# Designing a minibinder against ribonuclease 3

The target is ribonuclease 3 from Acidobacteriota, possibly just one domain, from a family of enzymes that cut double-stranded RNA. The site is a mostly helical surface where hydrophobic side chains lie among charged and polar ones.

Target sequence: MRPDLSSLESAIGHQFGNRELLERALTHSSHVHEQGIAGGAPLEDNEQLEFLGDSILGFLISETLVERLPGYSEGRLSKLKAHIVSAVHLYGVAERLQLGQYLQLGRGEEMSGGRSKRTLLVDALEALLAALYWTPASTKRAILSNNA

The starting binder is a helical protein of 74 residues: MSKSKEEFLEEFREVWRENLKEDLGDEFSDSEIEEFLDVILDLFKTAIKSDDPKFRIVLLLAQKFRKAVDYFAQ

Modelled complex:
Amino acid sequence: MRPDLSSLESAIGHQFGNRELLERALTHSSHVHEQGIAGGAPLEDNEQLEFLGDSILGFLISETLVERLPGYSEGRLSKLKAHIVSAVHLYGVAERLQLGQYLQLGRGEEMSGGRSKRTLLVDALEALLAALYWTPASTKRAILSNNA
Amino acid sequence: MSKSKEEFLEEFREVWRENLKEDLGDEFSDSEIEEFLDVILDLFKTAIKSDDPKFRIVLLLAQKFRKAVDYFAQ
Repeated sequence: MRPDLSSLESAIGHQFGNRELLERALTHSSHVHEQGIAGGAPLEDNEQLEFLGDSILGFLISETLVERLPGYSEGRLSKLKAHIVSAVHLYGVAERLQLGQYLQLGRGEEMSGGRSKRTLLVDALEALLAALYWTPASTKRAILSNNA
Repeated sequence: MSKSKEEFLEEFREVWRENLKEDLGDEFSDSEIEEFLDVILDLFKTAIKSDDPKFRIVLLLAQKFRKAVDYFAQ
């Protein structure tokens, strides 16, 4: 049974204005395939959001590094960036969020242990980054930093 | 417990420093690692105060170290 998405929003410290994007980011292609076979409601998977999220992350990190470390060569900036955007680092973020329990998977993927697969978790995290990027600015950003 | 965001970020900085030294210490000097930490933490401090969507991404990336920060927050 998937936990309520409000638990995930609390863990990331952000309330989505558009839960539809959040749902999409958590939906693996295997789930959409199973729904189409069963004749369920149309659902988009997270593949396009993952594609976008990868680019957004790369741009943000590259922009920040160039702006803040102007004396560093491209090669050294690339190594610092690789640390931040590495699959190992991103997988650690996904684990800290317990992201696997929120994924929507097809039965075959579920039975093969998809909720624990590094690639699926990193892909969902990147899709989540895109969802955060496309969500209108939130007046509730303080939940993460001011919850005492 | 909610004394200041700065105290929380300094504890987070220490955990991140050790992680960076493990990963990058063979290629980057201690002072270069400190410069990188300054950039990361300044970005995090800016993100806390911003409604800009890109900074929500920054806050999400910071989640990896929450458990380690809790461990070392003693």

All structures and binding outcomes here are computed predictions, not assay measurements. Each variant is built on and compared with the incumbent, the best design so far. Mutated positions always belong to the binder.

## The loop after helix 3 and its neighbour

The first variant changes R to P at position 66, in the loop after helix 3, and is predicted to bind better. Both side chains rest against the target's R96. Proline may stiffen the loop, and it removes a positive charge beside another. This variant becomes the incumbent.

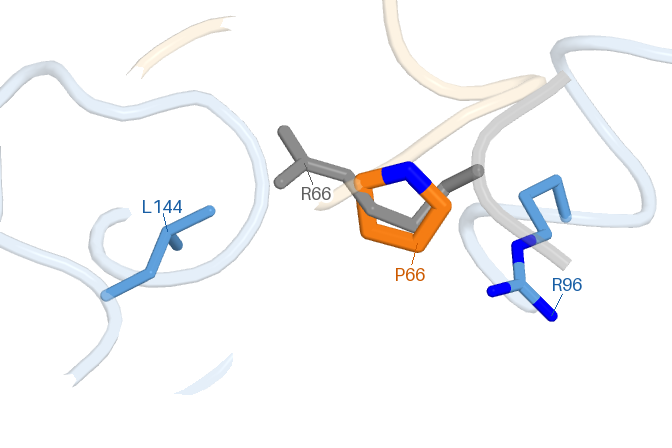
R to P at position 66 with the target's R96 and L144, showing the old side chain in gray, the new in orange and target residues in blue. In every panel, a dashed line is a polar contact in that particular model; a bond that most other predictions lack is treated as absent in the text.

Changing V to L at position 69, in helix 4, leaves predicted affinity about level. Valine has no lasting contact, and the longer leucine only grazes the target's A11, I12 and G13, apparently too lightly to matter. The incumbent stays.

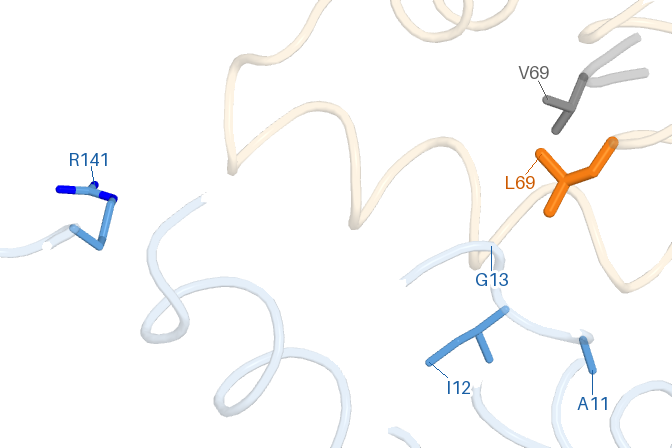
V to L at position 69, with the target's A11, I12, G13 and R141.

## Along the binder's helices

Three mutations come together: L to A at position 20 (helix 1), D to W at position 42 (helix 2) and F to E at position 65 (loop). The modelled interaction gets stronger. Tryptophan gives up aspartate's salt bridge to the target's R68 but lies against both R68 and T64, so broad surface contact may substitute for a charge pair. Alanine only brushes the target's H83, where leucine nestled, and position 65 stays off the interface. All three are kept, with no way to divide the credit.

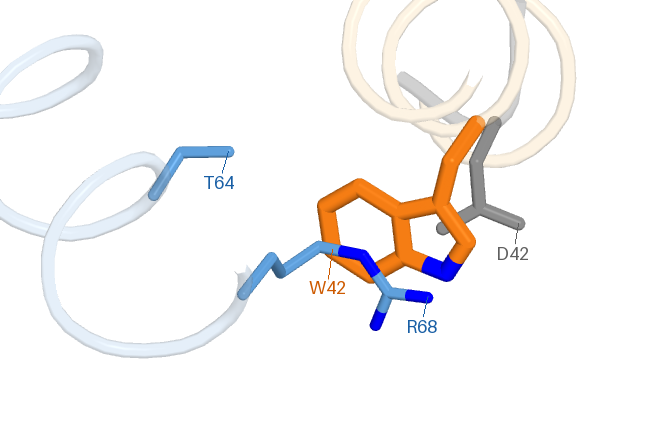
D to W at position 42, with the target's T64 and R68.

The next variant has S to T at position 4, I to V at position 48, I to V at position 57 and K to R at position 64, and predicted affinity rises. In helix 3, the smaller valine at 57 retains the target's L129 but lets go of I56, L57 and L60. The loop arginine trades a hydrogen bond to the target's H89 for wider contact across H89, G92 and V93, which may compensate. Position 48 loses the target's L144, and position 4 touches nothing. All four carry forward.

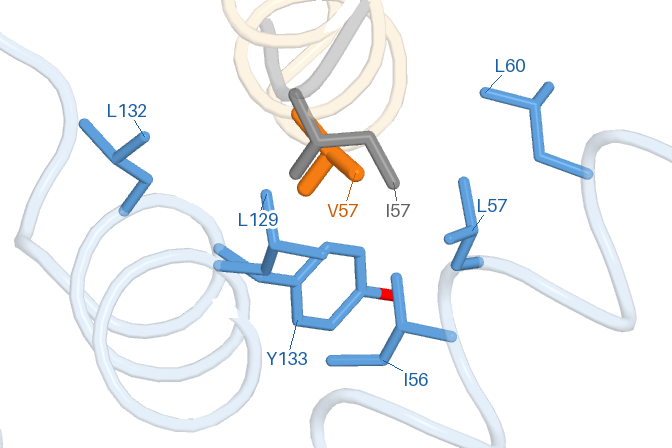
I to V at position 57, with the target's I56, L57, L60, L129, L132 and Y133.

A to R at position 47, in helix 2, is expected to hurt. Neither residue contacts the target, but the binder's L43 loses the target's T64, and its K54 slips off the target's L60 and Y133. The long, charged side chain may disturb how the helices sit. It is dropped.

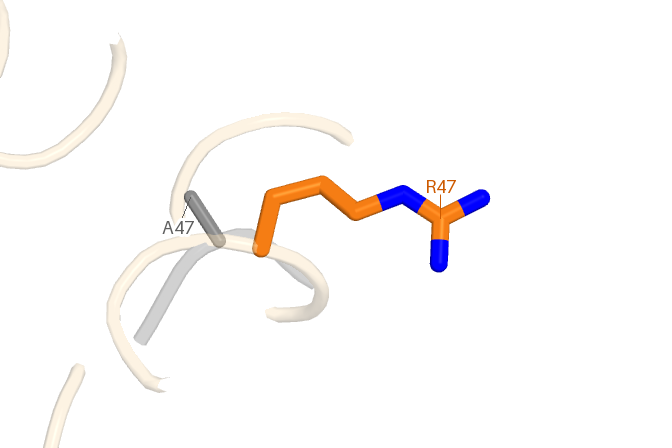
A to R at position 47, with no target residue near enough to draw.

With K to R at position 49, also in helix 2, the modelled interaction hardly changes. The swap preserves the charge at a position outside the interface, and the incumbent stands.

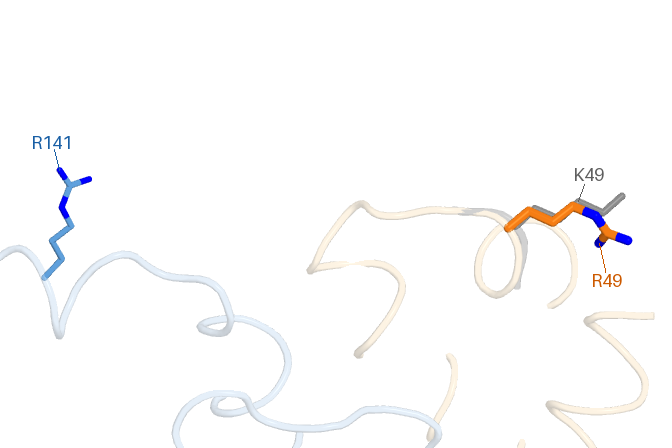
K to R at position 49, with the target's R141.

## Helix 3 and the hydrophobic surface

A variant with F to I at position 36, R to W at position 56, L to A at position 60 and R to I at position 64 is predicted to bind far worse. In helix 2, phenylalanine spans the target's L65, L80, H83 and I84, while isoleucine reaches only L80. In helix 3, tryptophan loses arginine's hydrogen bonds to the target backbone at L132 and T135, and alanine largely vacates the hydrophobic patch around the target's I12, L129 and L132. Any of these losses could contribute, and the set is discarded.

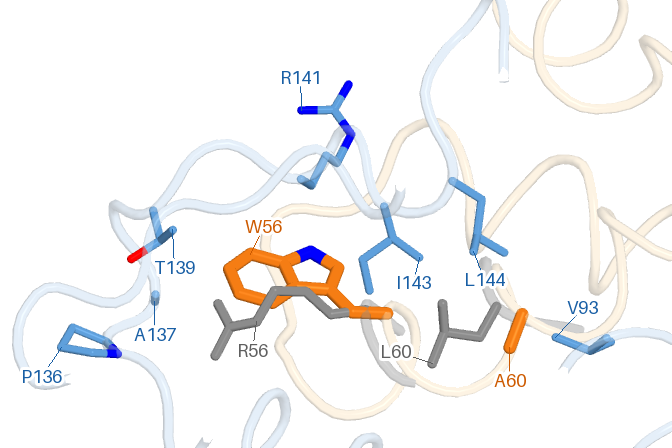
R to W at position 56 and L to A at position 60, with target residues including V93, A137 and T139.

Predicted affinity falls sharply with D to H at position 23, I to V at position 40, V to L at position 57 and L to T at position 61. Histidine loses aspartate's hydrogen bond to the target's H83, and the shortened position 40 leaves the target's I84. Leucine at 57 adds the target's I56, but the small, polar threonine at 61 shifts from the target's L57 to V93, plausibly weakening the hydrophobic contact. None is retained.

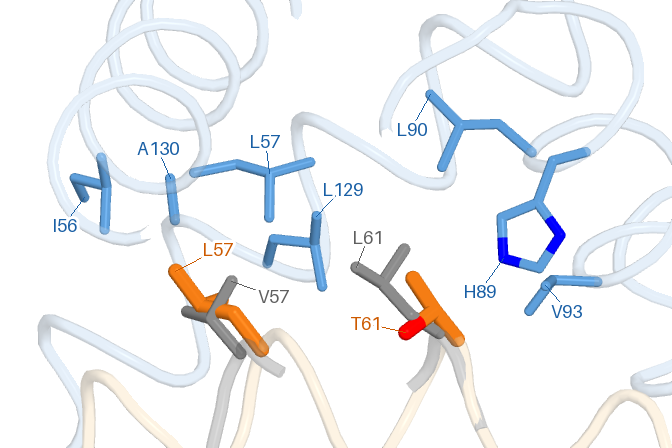
V to L at position 57 and L to T at position 61, with target residues including I56, L57, V93 and L129.

Combining A to M at position 47, L to A at position 60 and R to Y at position 64 gives about the same predicted binding. Alanine holds only the target's L129, tyrosine just skims the target's R96, and methionine makes no contact. The binder's L43 and V57 gain the target's L60 and L57, respectively, perhaps offsetting the losses. The incumbent stays, but a large side chain at 60 appears dispensable in this setting.

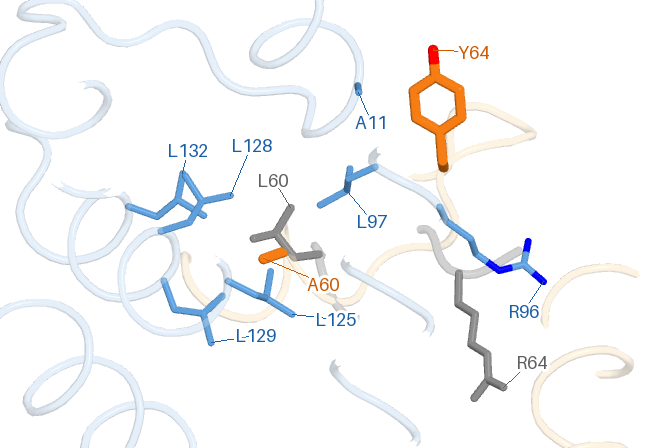
L to A at position 60 and R to Y at position 64, with target residues including R96, L97, L129 and L132.

With F to W at position 36, R to L at position 56 and D to E at position 70, the design is expected to be a much weaker binder. Tryptophan, though larger, loses the target's L65 and I84. Leucine's side chain cannot donate hydrogen bonds, and those to the target's L132 and T135 backbone vanish. Position 70 in helix 4 had only a faint contact to lose. Positions 36 and 56 are the likelier causes, and the variant is set aside.

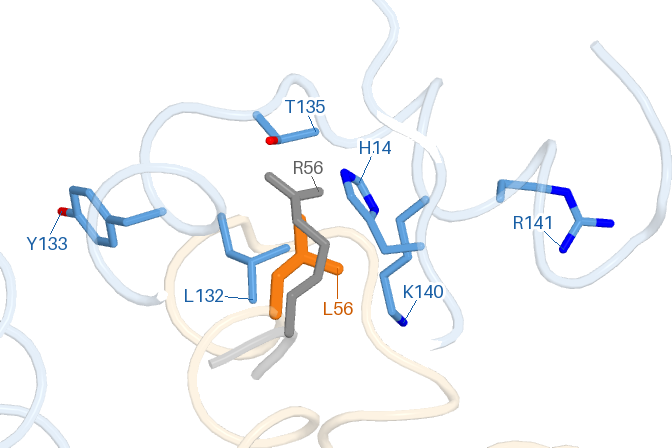
R to L at position 56, with target residues including H14, L132, T135 and K140.

## The binder's loops and flanking contacts

The modelled interaction gets much weaker after F to V at position 28, Q to F at position 63, R to K at position 64 and V to I at position 69. In the loop after helix 1, F28 lies among the target's Y72, R76, K79 and L80, whereas valine reaches only R76. Losing that broad aromatic contact is a plausible cause. Position 63 also gives up its hydrogen bond to the target's A11 backbone, although lysine at 64 restores the one to H89. The incumbent holds.

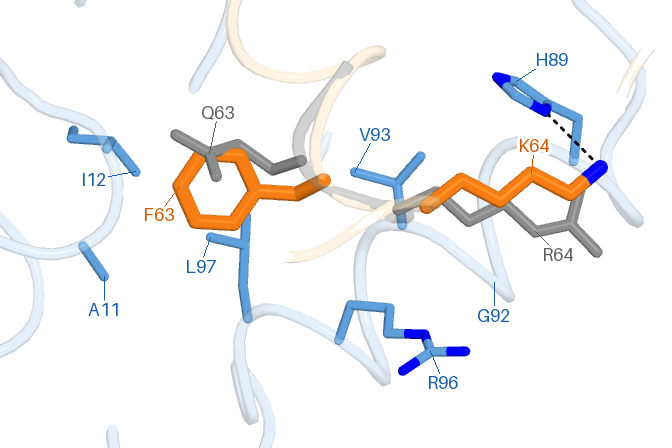
R to K at position 64 and Q to F at position 63, with target residues including A11, H89, R96 and L97.

Together, D to N at position 23, E to G at position 35, L to K at position 43 and L to G at position 61 are expected to hurt badly. The model cannot place this binder reliably, so its contacts are unknown. The original residues hydrogen-bond to the target's H83 and Y72 and lie against its T64 and L57, respectively. Glycines may also destabilize helices 2 and 3. The variant is dropped.

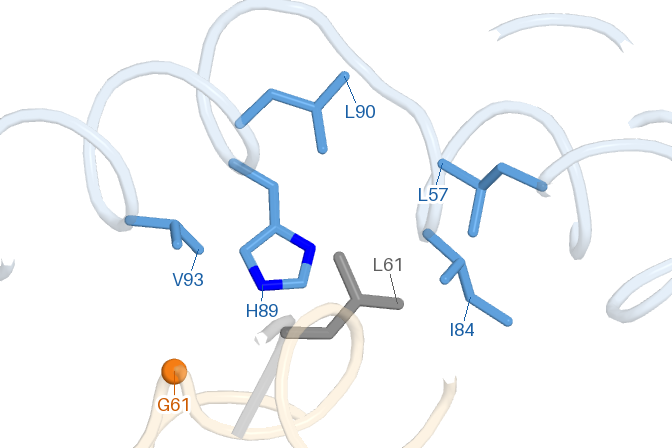
L to G at position 61, laid onto the earlier design's pose, with the target's L57, I84, H89, L90 and V93.

## Where helices 2 and 3 meet the target

The variant with I to V at position 40, L to M at position 43, F to G at position 55 and L to I at position 60 is expected to be a stronger binder. Flexible methionine keeps the target's T64 and reaches its hydrophobic I61. Isoleucine at 60 covers less than leucine but retains the target's I12, L129 and L132. Valine at 40 loosens its hold on the target's I84, and glycine removes a ring that was hardly engaged. Better fit may outweigh lost area, though no mutation is isolated. This is the new incumbent.

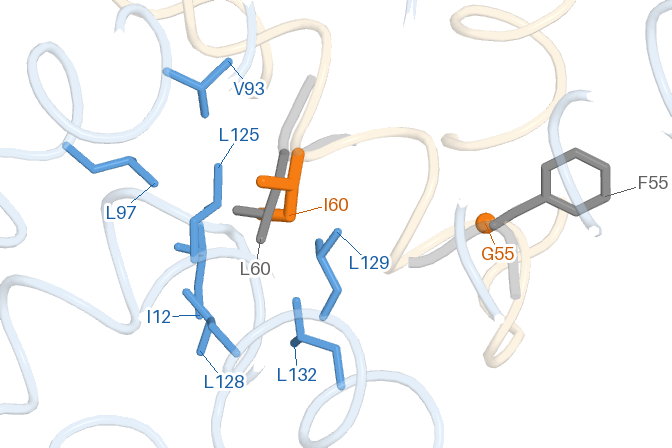
L to I at position 60 and F to G at position 55, with target residues including I12, L97, L129 and L132.

Next come E to D at position 27, K to R at position 54, Q to M at position 63 and V to L at position 69, and predicted affinity rises. Positions 27 and 54 preserve their salt bridges to the target's K79 and E63, respectively. Methionine exchanges the hydrogen bond to the target's A11 for contact with I12 alongside L97, which plausibly suits this nonpolar patch. Leucine at 69, neutral alone earlier, again makes only glancing contact. All four are adopted.

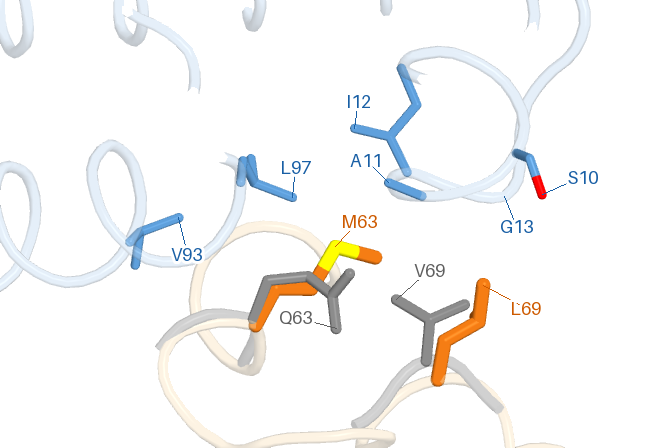
Q to M at position 63 and V to L at position 69, with target residues including A11, I12 and L97.

L to I at position 41, in helix 2, is expected to make little difference. Neither of these similar side chains engages the target, and leucine stays.

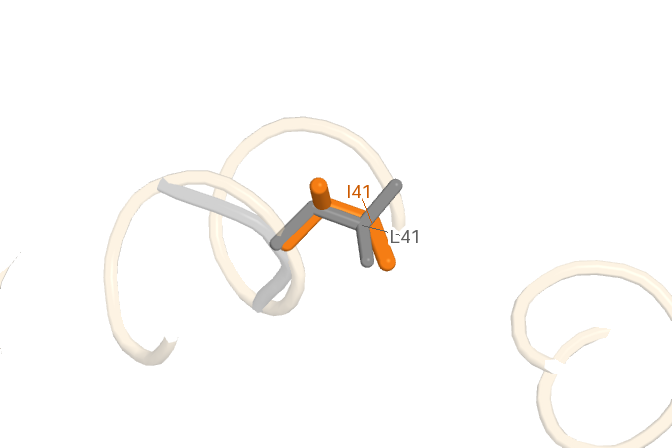
L to I at position 41, with no target residue near enough to draw.

A variant carrying I to L at position 60, M to D at position 63 and P to E at position 66 is predicted to bind worse. Leucine swaps the target's L132 for L97. Aspartate leaves the target's I12 and puts a charge beside L97, a likely mismatch. Glutamate still meets the target's R96 but forms no salt bridge, and the loop loses proline's rigidity. The incumbent remains.

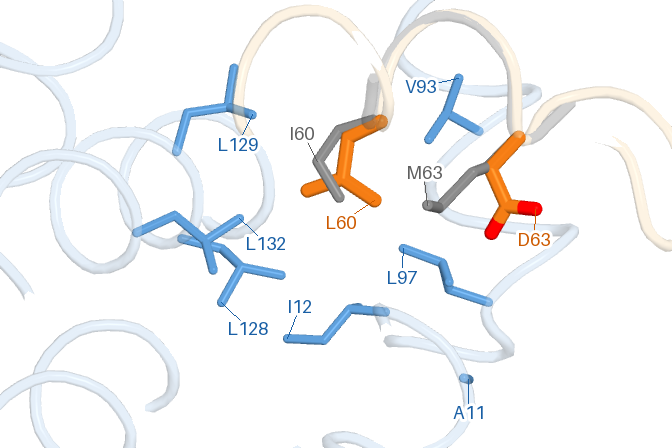
I to L at position 60 and M to D at position 63, with target residues including I12, L97, L129 and L132.

## The rim of the site and helix 1

With E to Y at position 32, P to Y at position 53 and R to L at position 56, predicted affinity falls steeply. No dependable binding arrangement emerges. In the incumbent, these positions supply a salt bridge to the target's R76, contact with its Y133 and a hydrogen bond to its L132 backbone. Removing polar anchors from both helices 2 and 3 may be too costly, and the variant is discarded.

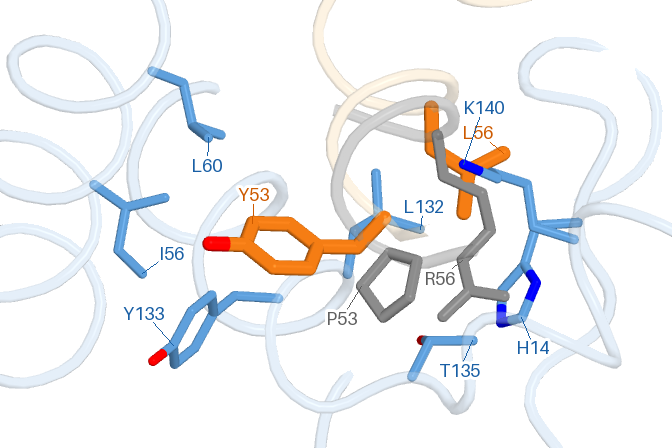
P to Y at position 53 and R to L at position 56, with target residues including H14, L132 and Y133.

F to Y at position 8, in helix 1, makes the modelled interaction weaker. Neither ring touches the target, and the contacts do not explain the decline. Phenylalanine stays.

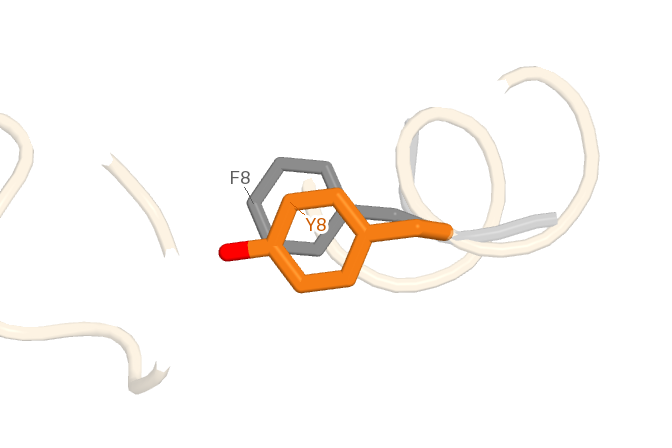
F to Y at position 8, with no target residue near enough to draw.

Changing L to F at position 24, D to T at position 27 and V to H at position 58 is expected to hurt greatly. Phenylalanine shifts from the target's K79 to L80, and neutral threonine loses the K79 salt bridge. In helix 3, polar histidine leaves the target's L60, while the neighbouring binder V57 loses the target's I56 and Y133. Both charge pairing and hydrophobic fit seem to suffer, and the incumbent is kept.

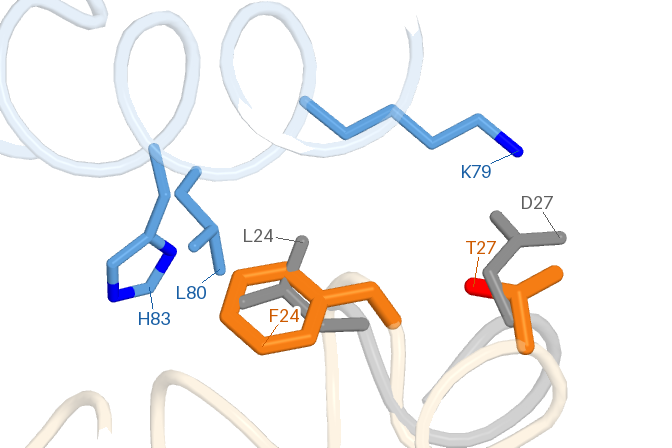
L to F at position 24 and D to T at position 27, with the target's K79, L80 and H83.

## What the target asks of a binder

The best design is the incumbent formed when D27, R54, M63 and L69 entered the binder. It is predicted to bind far better than the start, with a confidently modelled interface.

Final sequence: MSKTKEEFLEEFREVWRENAKEDLGDDFSDSEIEEFLDVVLWMFKTAVKSDDPRGRVVLILAMREPKALDYFAQ

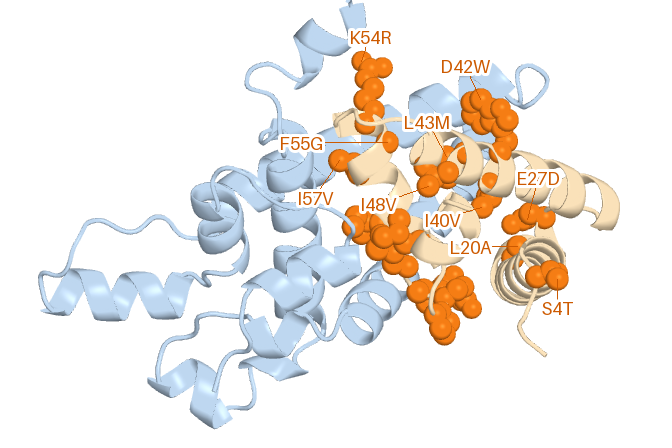
The final complex, with the target pale blue, the binder pale orange and side chains that differ from the start as orange spheres.

Most mutations came in groups, so preferences at single positions are inferences. The predictions favor phenylalanines at binder positions 28 and 36, on either side of the target's L80. They favor aliphatic side chains at 43, 57, 58, 60, 61 and 63, covering the target's I12, I56, L57, L60, I61, L97, L129 and L132. Fit seems to matter more than bulk, since 57 and 60 both tolerate smaller residues.

Around these, the predictions favor acids at binder positions 23, 27, 32 and 35, facing the target's H83, K79, R76 and Y72, respectively. They favor a basic residue at 54 for the target's E63, and arginine at 56 to hydrogen-bond to the target's L132 backbone. Proline at 66, beside the target's R96, is the one gain shown in isolation.

The predictions disfavor sets of mutations that replace the binder's R56, F28 or F36, neutralize those acids, or put polar residues at 58 or 61 or a charge at 63. Even positions away from the target need care, as arginine at 47 and tyrosine at 8 each lower predicted affinity.